# A minibinder for a Thermosipho archease domain-containing protein

The starting design is an 87-residue minibinder that rests its second and fifth helices against the target, an archease domain-containing protein from Thermosipho.

Target sequence: MYREIDHTADIAFEIVNDTFLGLLEDILKIIHDTYKVENINCNIAKVQEYDIKENEDGVFDIVNDWIAAIELGYFPVKIEKDKKYKTTFCSYSKIEGETFKALTYHNLKIEKKANKLSIKVVFDI

Starting binder: GPAEDVEIAKKLVEALGLSTERVYRVIYRAGGRQDPRIVRMLAEGRPPEEIFRYAAAHRPDIMNRLLARLSVLADLRGLDVEEVIRQ

This is the structural model for those sequences.
Amino acid sequence: MYREIDHTADIAFEIVNDTFLGLLEDILKIIHDTYKVENINCNIAKVQEYDIKENEDGVFDIVNDWIAAIELGYFPVKIEKDKKYKTTFCSYSKIEGETFKALTYHNLKIEKKANKLSIKVVFDI
Amino acid sequence: GPAEDVEIAKKLVEALGLSTERVYRVIYRAGGRQDPRIVRMLAEGRPPEEIFRYAAAHRPDIMNRLLARLSVLADLRGLDVEEVIRQ
Repeated sequence: MYREIDHTADIAFEIVNDTFLGLLEDILKIIHDTYKVENINCNIAKVQEYDIKENEDGVFDIVNDWIAAIELGYFPVKIEKDKKYKTTFCSYSKIEGETFKALTYHNLKIEKKANKLSIKVVFDI
Repeated sequence: GPAEDVEIAKKLVEALGLSTERVYRVIYRAGGRQDPRIVRMLAEGRPPEEIFRYAAAHRPDIMNRLLARLSVLADLRGLDVEEVIRQ
């Protein structure tokens, strides 16, 4: 005899952009479109700075920080590069859509082709 | 050292008020999925401190990421991370 136990499903996206910042902006958009949070309030915004390399580890670190921050009530509304990468977080009232458990390292690779960058991102849900 | 890392992680978890389930997710997001022993410990529901001790001793790369993640979350909550660590 056997029975089904808890399991994790995955969802994957392929992203193409001109810059590393652009890849992060598209990942942030994926989070926005998936989570569908309501009533974002930026009156008291928080900014987090990151000292990362522009590589797969940097993507892994920033994106998983975003996922963790959302669970604590801080929704990432903007990613920008000054001297360092900075995420602006705002509060929100609730999540109407789906959420991610994590960005995984599975097939996480940045490729450069014809002056474009591409990345495949695999999230656990 | 490893014992200090475990104590820092415990202090940050306590200061953040994280549930055990949220601590498991932080461990997972720190790259714990890449280590089969950590994956097993998570599946078994082992106490987070036990996982911290293993990571500190055997996976310092994961432990360093874990501490960095907890520190980021503490900063977002407006906690003085250096003071929390010193307590």

On binder helix 2, Arg22, Arg25 and Arg29 converge on target Glu71, and the following loop reaches target Asp124 and Tyr105. On helix 5, Arg65 and Arg69 face the target's acidic Asp57, Asp61 and Asp65, while Leu73 and Leu76 cover a hydrophobic patch of target Ala68, Leu72, Tyr74 and Phe89.

All structures and binding effects here are predictions, as none of these binders has been made or tested. Each mutant is compared with the parent sequence, the best design up to that point.

## Arg65 to Phe, Arg77 to Phe

This mutant has phenylalanine in place of both Arg65, which contacts target Asp57, Phe60, Asp61 and Tyr105, and Arg77, which lies against target Leu72 and Tyr74. It ranks far lower, with no reliable placement on the target. Losing the Arg65 salt bridges is a plausible cause, though either substitution could be responsible.

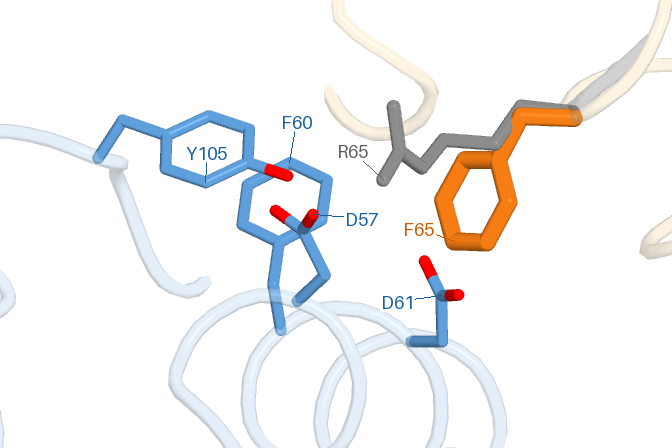
Phenylalanine (orange) in place of Arg65 (gray), overlaid on the parent pose, with target Asp57, Phe60, Asp61 and Tyr105 (blue). In every panel, a dashed line is a polar contact in that particular model; only those that persist from model to model count as bonds in the text.

## Tyr28 to Ile, Arg77 to Ala

Isoleucine goes in place of Tyr28, which touches target Ala102 and hydrogen-bonds to Asp124, and alanine in place of Arg77, beside target Leu72 and Tyr74. The mutant is predicted to bind far better and becomes the parent sequence. Ile28 only grazes target Phe60 and Ala102, as Ala77 does Tyr74, so contacts do not explain the gain. Smaller side chains may let the helices settle more comfortably, but neither substitution can be credited alone.

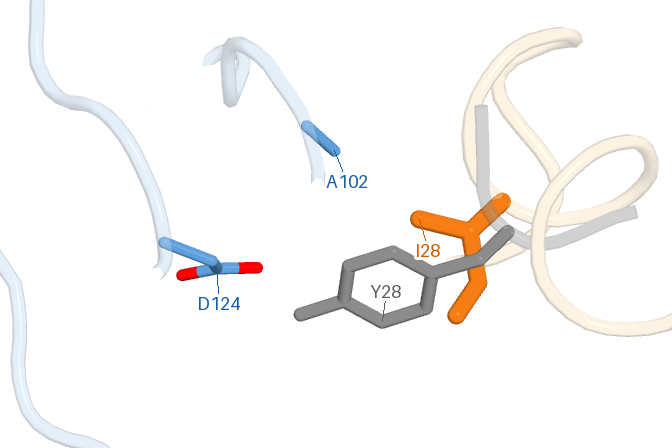
Isoleucine in place of Tyr28, with target Ala102 and Asp124.

## Arg25 to Pro, Val72 to Glu

Proline stands in place of Arg25, a salt-bridge partner of target Glu71, and glutamate in place of Val72, which touches target Gln48. Predicted binding is far worse, and the pose is uncertain. Proline may disrupt helix 2, and glutamate may be repelled by nearby target Asp65.

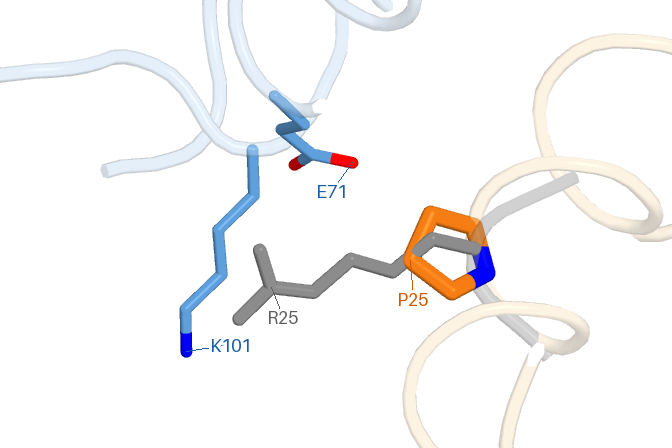
Proline in place of Arg25, overlaid on the parent pose, with target Glu71 and Lys101.

## Leu73 to Phe

Here the binder carries phenylalanine in place of Leu73, which rests on target Ala68 and Leu72. It ranks much lower. The ring meets the same residues, but binder Arg22 loses its hydrogen bond to the target Glu71 backbone, while Arg69 gains one to that of Asp61. The extra bulk may shift the binder on the target.

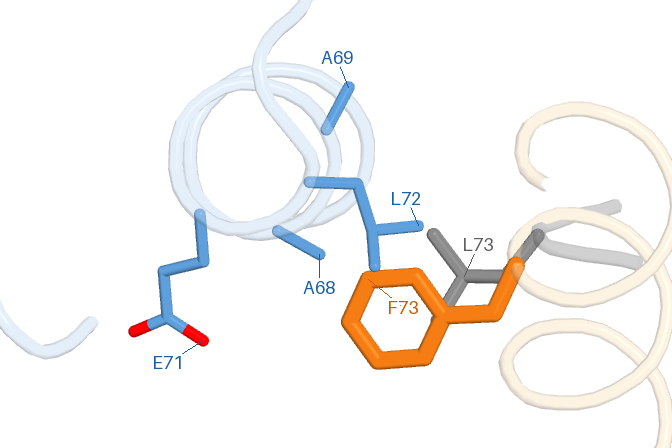
Phenylalanine in place of Leu73, with target Ala68, Ala69, Glu71 and Leu72.

## Ala30 to Leu, Gln34 to Val

The substitutions are leucine in place of Ala30, which skims target Phe60, and valine in place of Gln34, which leans on target Tyr105. The mutant is predicted to bind much more weakly. Leu30 adds no real packing, Val34 has no lasting contact, and binder Arg69 loses its salt bridge to target Asp61. The missing Tyr105 contact may contribute.

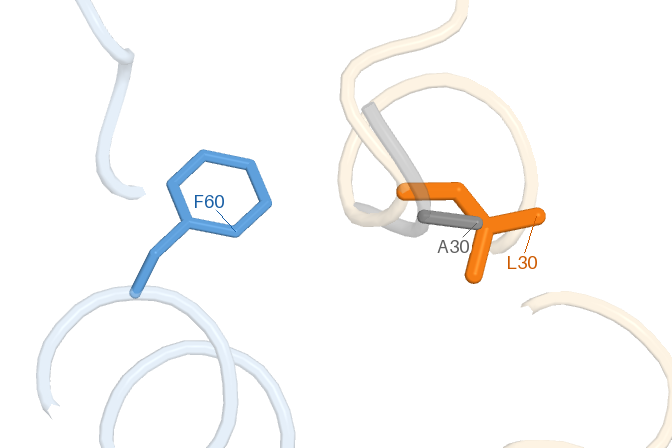
Leucine in place of Ala30, with target Phe60.

## Arg33 to Met, Arg65 to Trp

Methionine goes in place of Arg33, which pairs with target Asp124, and tryptophan in place of Arg65, which engages target Phe60, Asp61 and Tyr105. This design ranks far lower and finds no dependable pose. Neither new side chain can form a salt bridge, a likely cost against these aspartates.

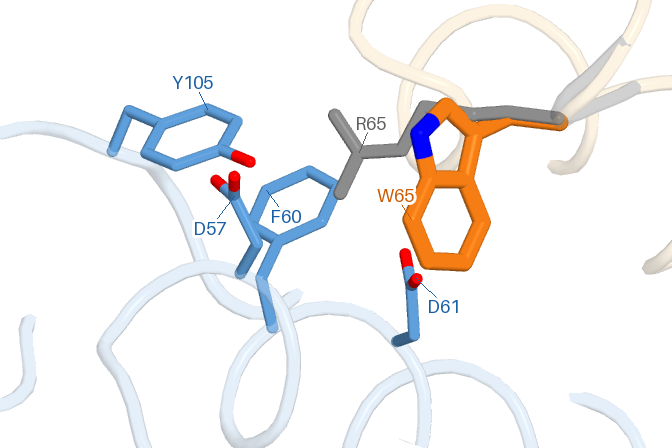
Tryptophan in place of Arg65, overlaid on the parent pose, with target Asp57, Phe60, Asp61 and Tyr105.

## Arg33 to His, Arg65 to Trp

Histidine in place of Arg33 now accompanies tryptophan in place of Arg65, altering the same partners of target Asp124 and Asp61. Again the mutant is predicted to bind far worse, with its placement unresolved. Short and mostly uncharged, histidine is probably a poor stand-in for arginine, although the shared tryptophan could explain both results.

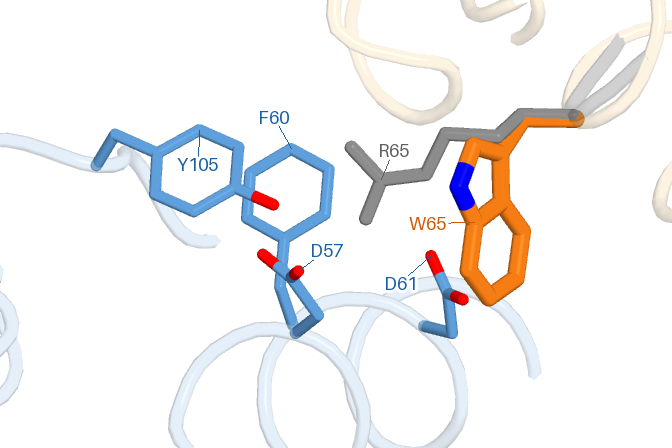
Tryptophan in place of Arg65, laid onto the parent pose beside target Asp57, Phe60, Asp61 and Tyr105.

## Arg29 to Tyr, Arg69 to Lys

This mutant has tyrosine in place of Arg29, which contacts target Asn64, Ala68, Glu71 and Lys101, and lysine in place of Arg69, which bridges target Asp61 and Asp65. It ranks much lower. Tyr29 hydrogen-bonds to Glu71 and the Lys101 backbone, and Lys69 keeps the salt bridges but not the packing, while binder Leu76 loses its packing against target Tyr74. With so much preserved, the contacts do not readily explain a drop this large.

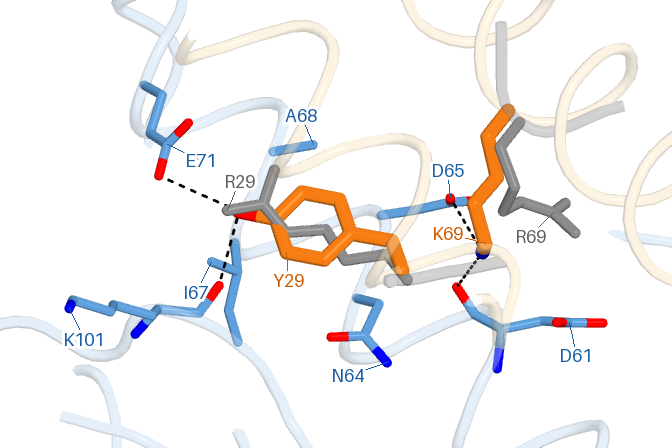
Tyrosine in place of Arg29 and lysine in place of Arg69, with target residues including Asp61, Asp65, Glu71 and Lys101.

## Ala77 to Gly

Glycine goes in place of Ala77, which lightly touches target Tyr74. The mutant is predicted to bind more weakly. Gly77 brushes target Lys46 and Tyr74, so contact changes little, and the cost may come from glycine's tendency to loosen a helix.

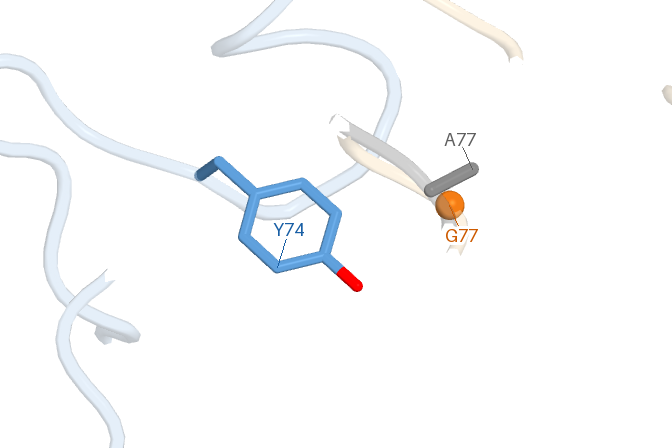
Glycine in place of Ala77, with target Tyr74.

## Ile28 to Leu

With leucine in place of Ile28, which grazes target Phe60 and Ala102, the design ranks about the same. Leu28 just reaches Phe60, and such marginal contact probably cannot distinguish the two isomers. The parent sequence keeps isoleucine.

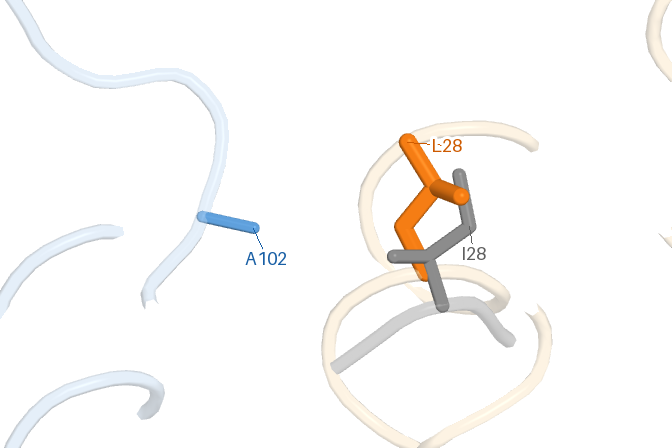
Leucine in place of Ile28, with target Ala102.

## Ala30 to Ser

Serine stands in place of Ala30, at the fringe of target Phe60. Predicted binding is essentially unchanged, and the parent sequence stays as it is. Ser30 makes the same faint contact, suggesting that either small residue fits.

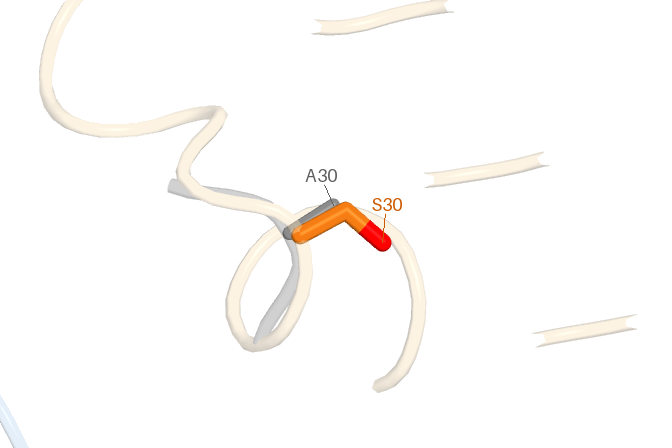
Serine in place of Ala30, with no target residue near enough to draw.

## Arg69 to Tyr

The substitution is tyrosine in place of Arg69, which lies against target Asp61 and Asp65 and forms salt bridges with them. The mutant ranks far lower and cannot be placed with confidence. This single change shows that the position matters, probably because a neutral, rigid ring suits the acidic surface poorly.

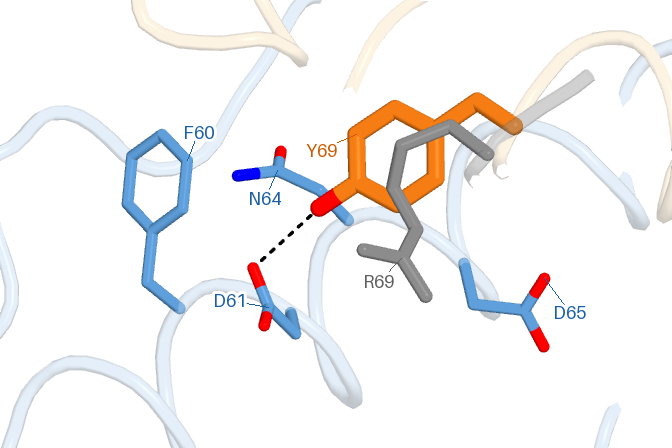
Tyrosine in place of Arg69, overlaid on the parent pose, with target Phe60, Asp61, Asn64 and Asp65.

## Leu76 to Val

Valine goes in place of Leu76, which contacts target Lys46, Ala69, Tyr74 and Phe89. The mutant is predicted to bind more tightly and becomes the parent sequence. Val76 gives up a backbone hydrogen bond to Lys46 and sits against target Gln48, Tyr74 and Phe89. Binder Val72 now meets target Asp65, and binder Leu73 meets target Ala69, so the shorter side chain may let helix 5 lie closer.

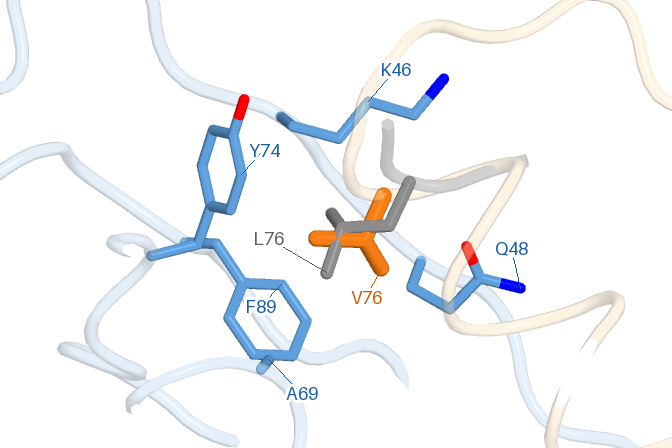
Valine in place of Leu76, with target Lys46, Gln48, Ala69, Tyr74 and Phe89.

## Arg29 to Gln, Ala30 to Ser

This mutant combines glutamine in place of Arg29, salt-bridged to target Glu71, with serine in place of Ala30, near target Phe60. It ranks higher, and both substitutions are carried forward. Gln29 hydrogen-bonds to target Glu71 and the Lys101 backbone while resting against Asn64, Ala68 and Ala102. Binder Arg65 gains a salt bridge to target Asp57, and Arg69 loses its bridge to target Asp61. Since serine alone makes little difference in an earlier parent sequence, glutamine is the likelier contributor, perhaps by keeping polar contacts while easing the crowding of positive charge on helix 2.

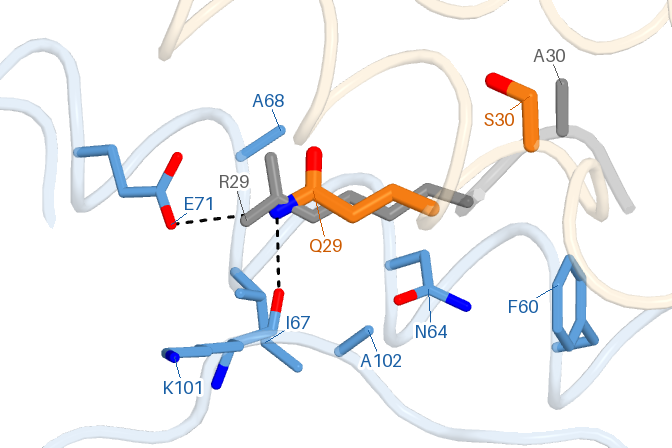
Glutamine in place of Arg29 and serine in place of Ala30, with target residues including Phe60, Asn64, Glu71 and Lys101.

## Gln34 to Arg, Arg69 to Glu

Arginine stands in place of Gln34, next to target Tyr105, and glutamate in place of Arg69, which now contacts target Asp61, Asn64, Asp65 and Ala68. The design is predicted to bind far worse, and no trustworthy pose emerges. Repulsion between Glu69 and the target aspartates is a likely reason, though Arg34 may also contribute.

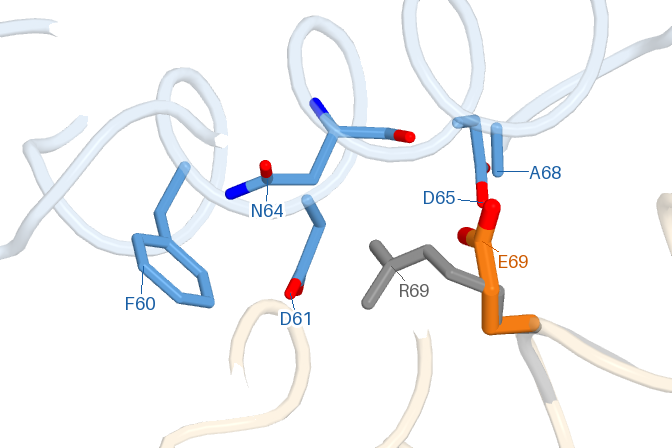
Glutamate in place of Arg69, overlaid on the parent pose, with target Phe60, Asp61, Asn64, Asp65 and Ala68.

## Leu18 to Lys, Arg22 to Lys

Lysine goes in place of both Leu18, which skims target Leu72, and Arg22, which hydrogen-bonds to the target Glu71 backbone. The mutant ranks lower. Lys18 stays in slight contact with Leu72, but Lys22 has no steady partner. Position 22 may need arginine's reach and hydrogen-bonding geometry, although the two substitutions are not separated.

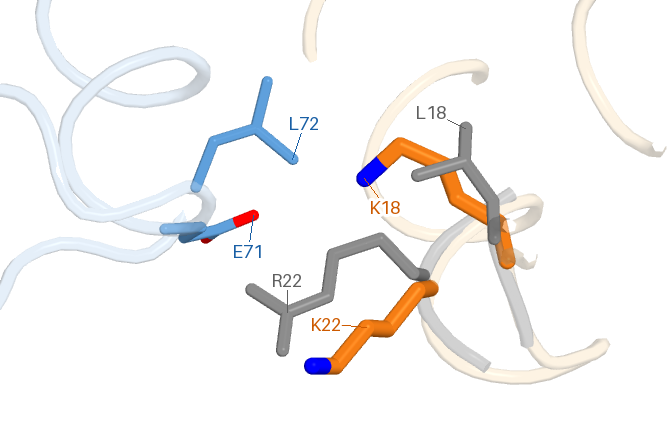
Lysine in place of Leu18 and Arg22, with target Glu71 and Leu72.

## The resulting design and its interface

The best design of the series carries Ile28, Gln29, Ser30, Val76 and Ala77. It ranks far higher than the start, and its interface is predicted with confidence.

Final binder: GPAEDVEIAKKLVEALGLSTERVYRVIIQSGGRQDPRIVRMLAEGRPPEEIFRYAAAHRPDIMNRLLARLSVLADVAGLDVEEVIRQ

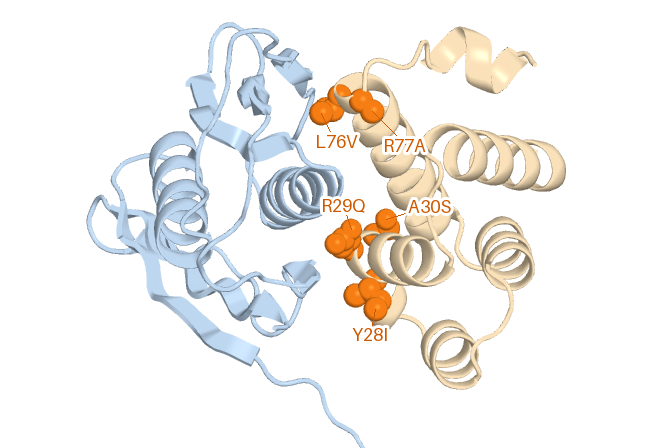
The whole final complex, with the target pale blue, the binder pale orange and side chains that differ from the start as orange spheres.

Against the target's acidic patch of Asp57, Asp61 and Asp65, the predictions favor arginine at binder positions 65 and 69. Every mutant replacing either ranks far lower, although only position 69 is changed alone. Over the hydrophobic patch and its edge, they favor modest aliphatic side chains: binder Val72, Leu73, Val76 and Ala77.

Around target Glu71, the favored arrangement is binder Arg22 and Arg25 with a neutral, hydrogen-bonding Gln29. In the loop, Arg33 pairs with target Asp124 and Gln34 rests on target Tyr105. Binder positions 28 and 30 are peripheral, accepting isoleucine or leucine and alanine or serine, respectively.

The predictions argue against tyrosine at binder position 69, phenylalanine at 73 and glycine at 77. Less directly, the paired substitutions argue against aromatic rings at 65, proline within helix 2, and negative charges facing the target's aspartates.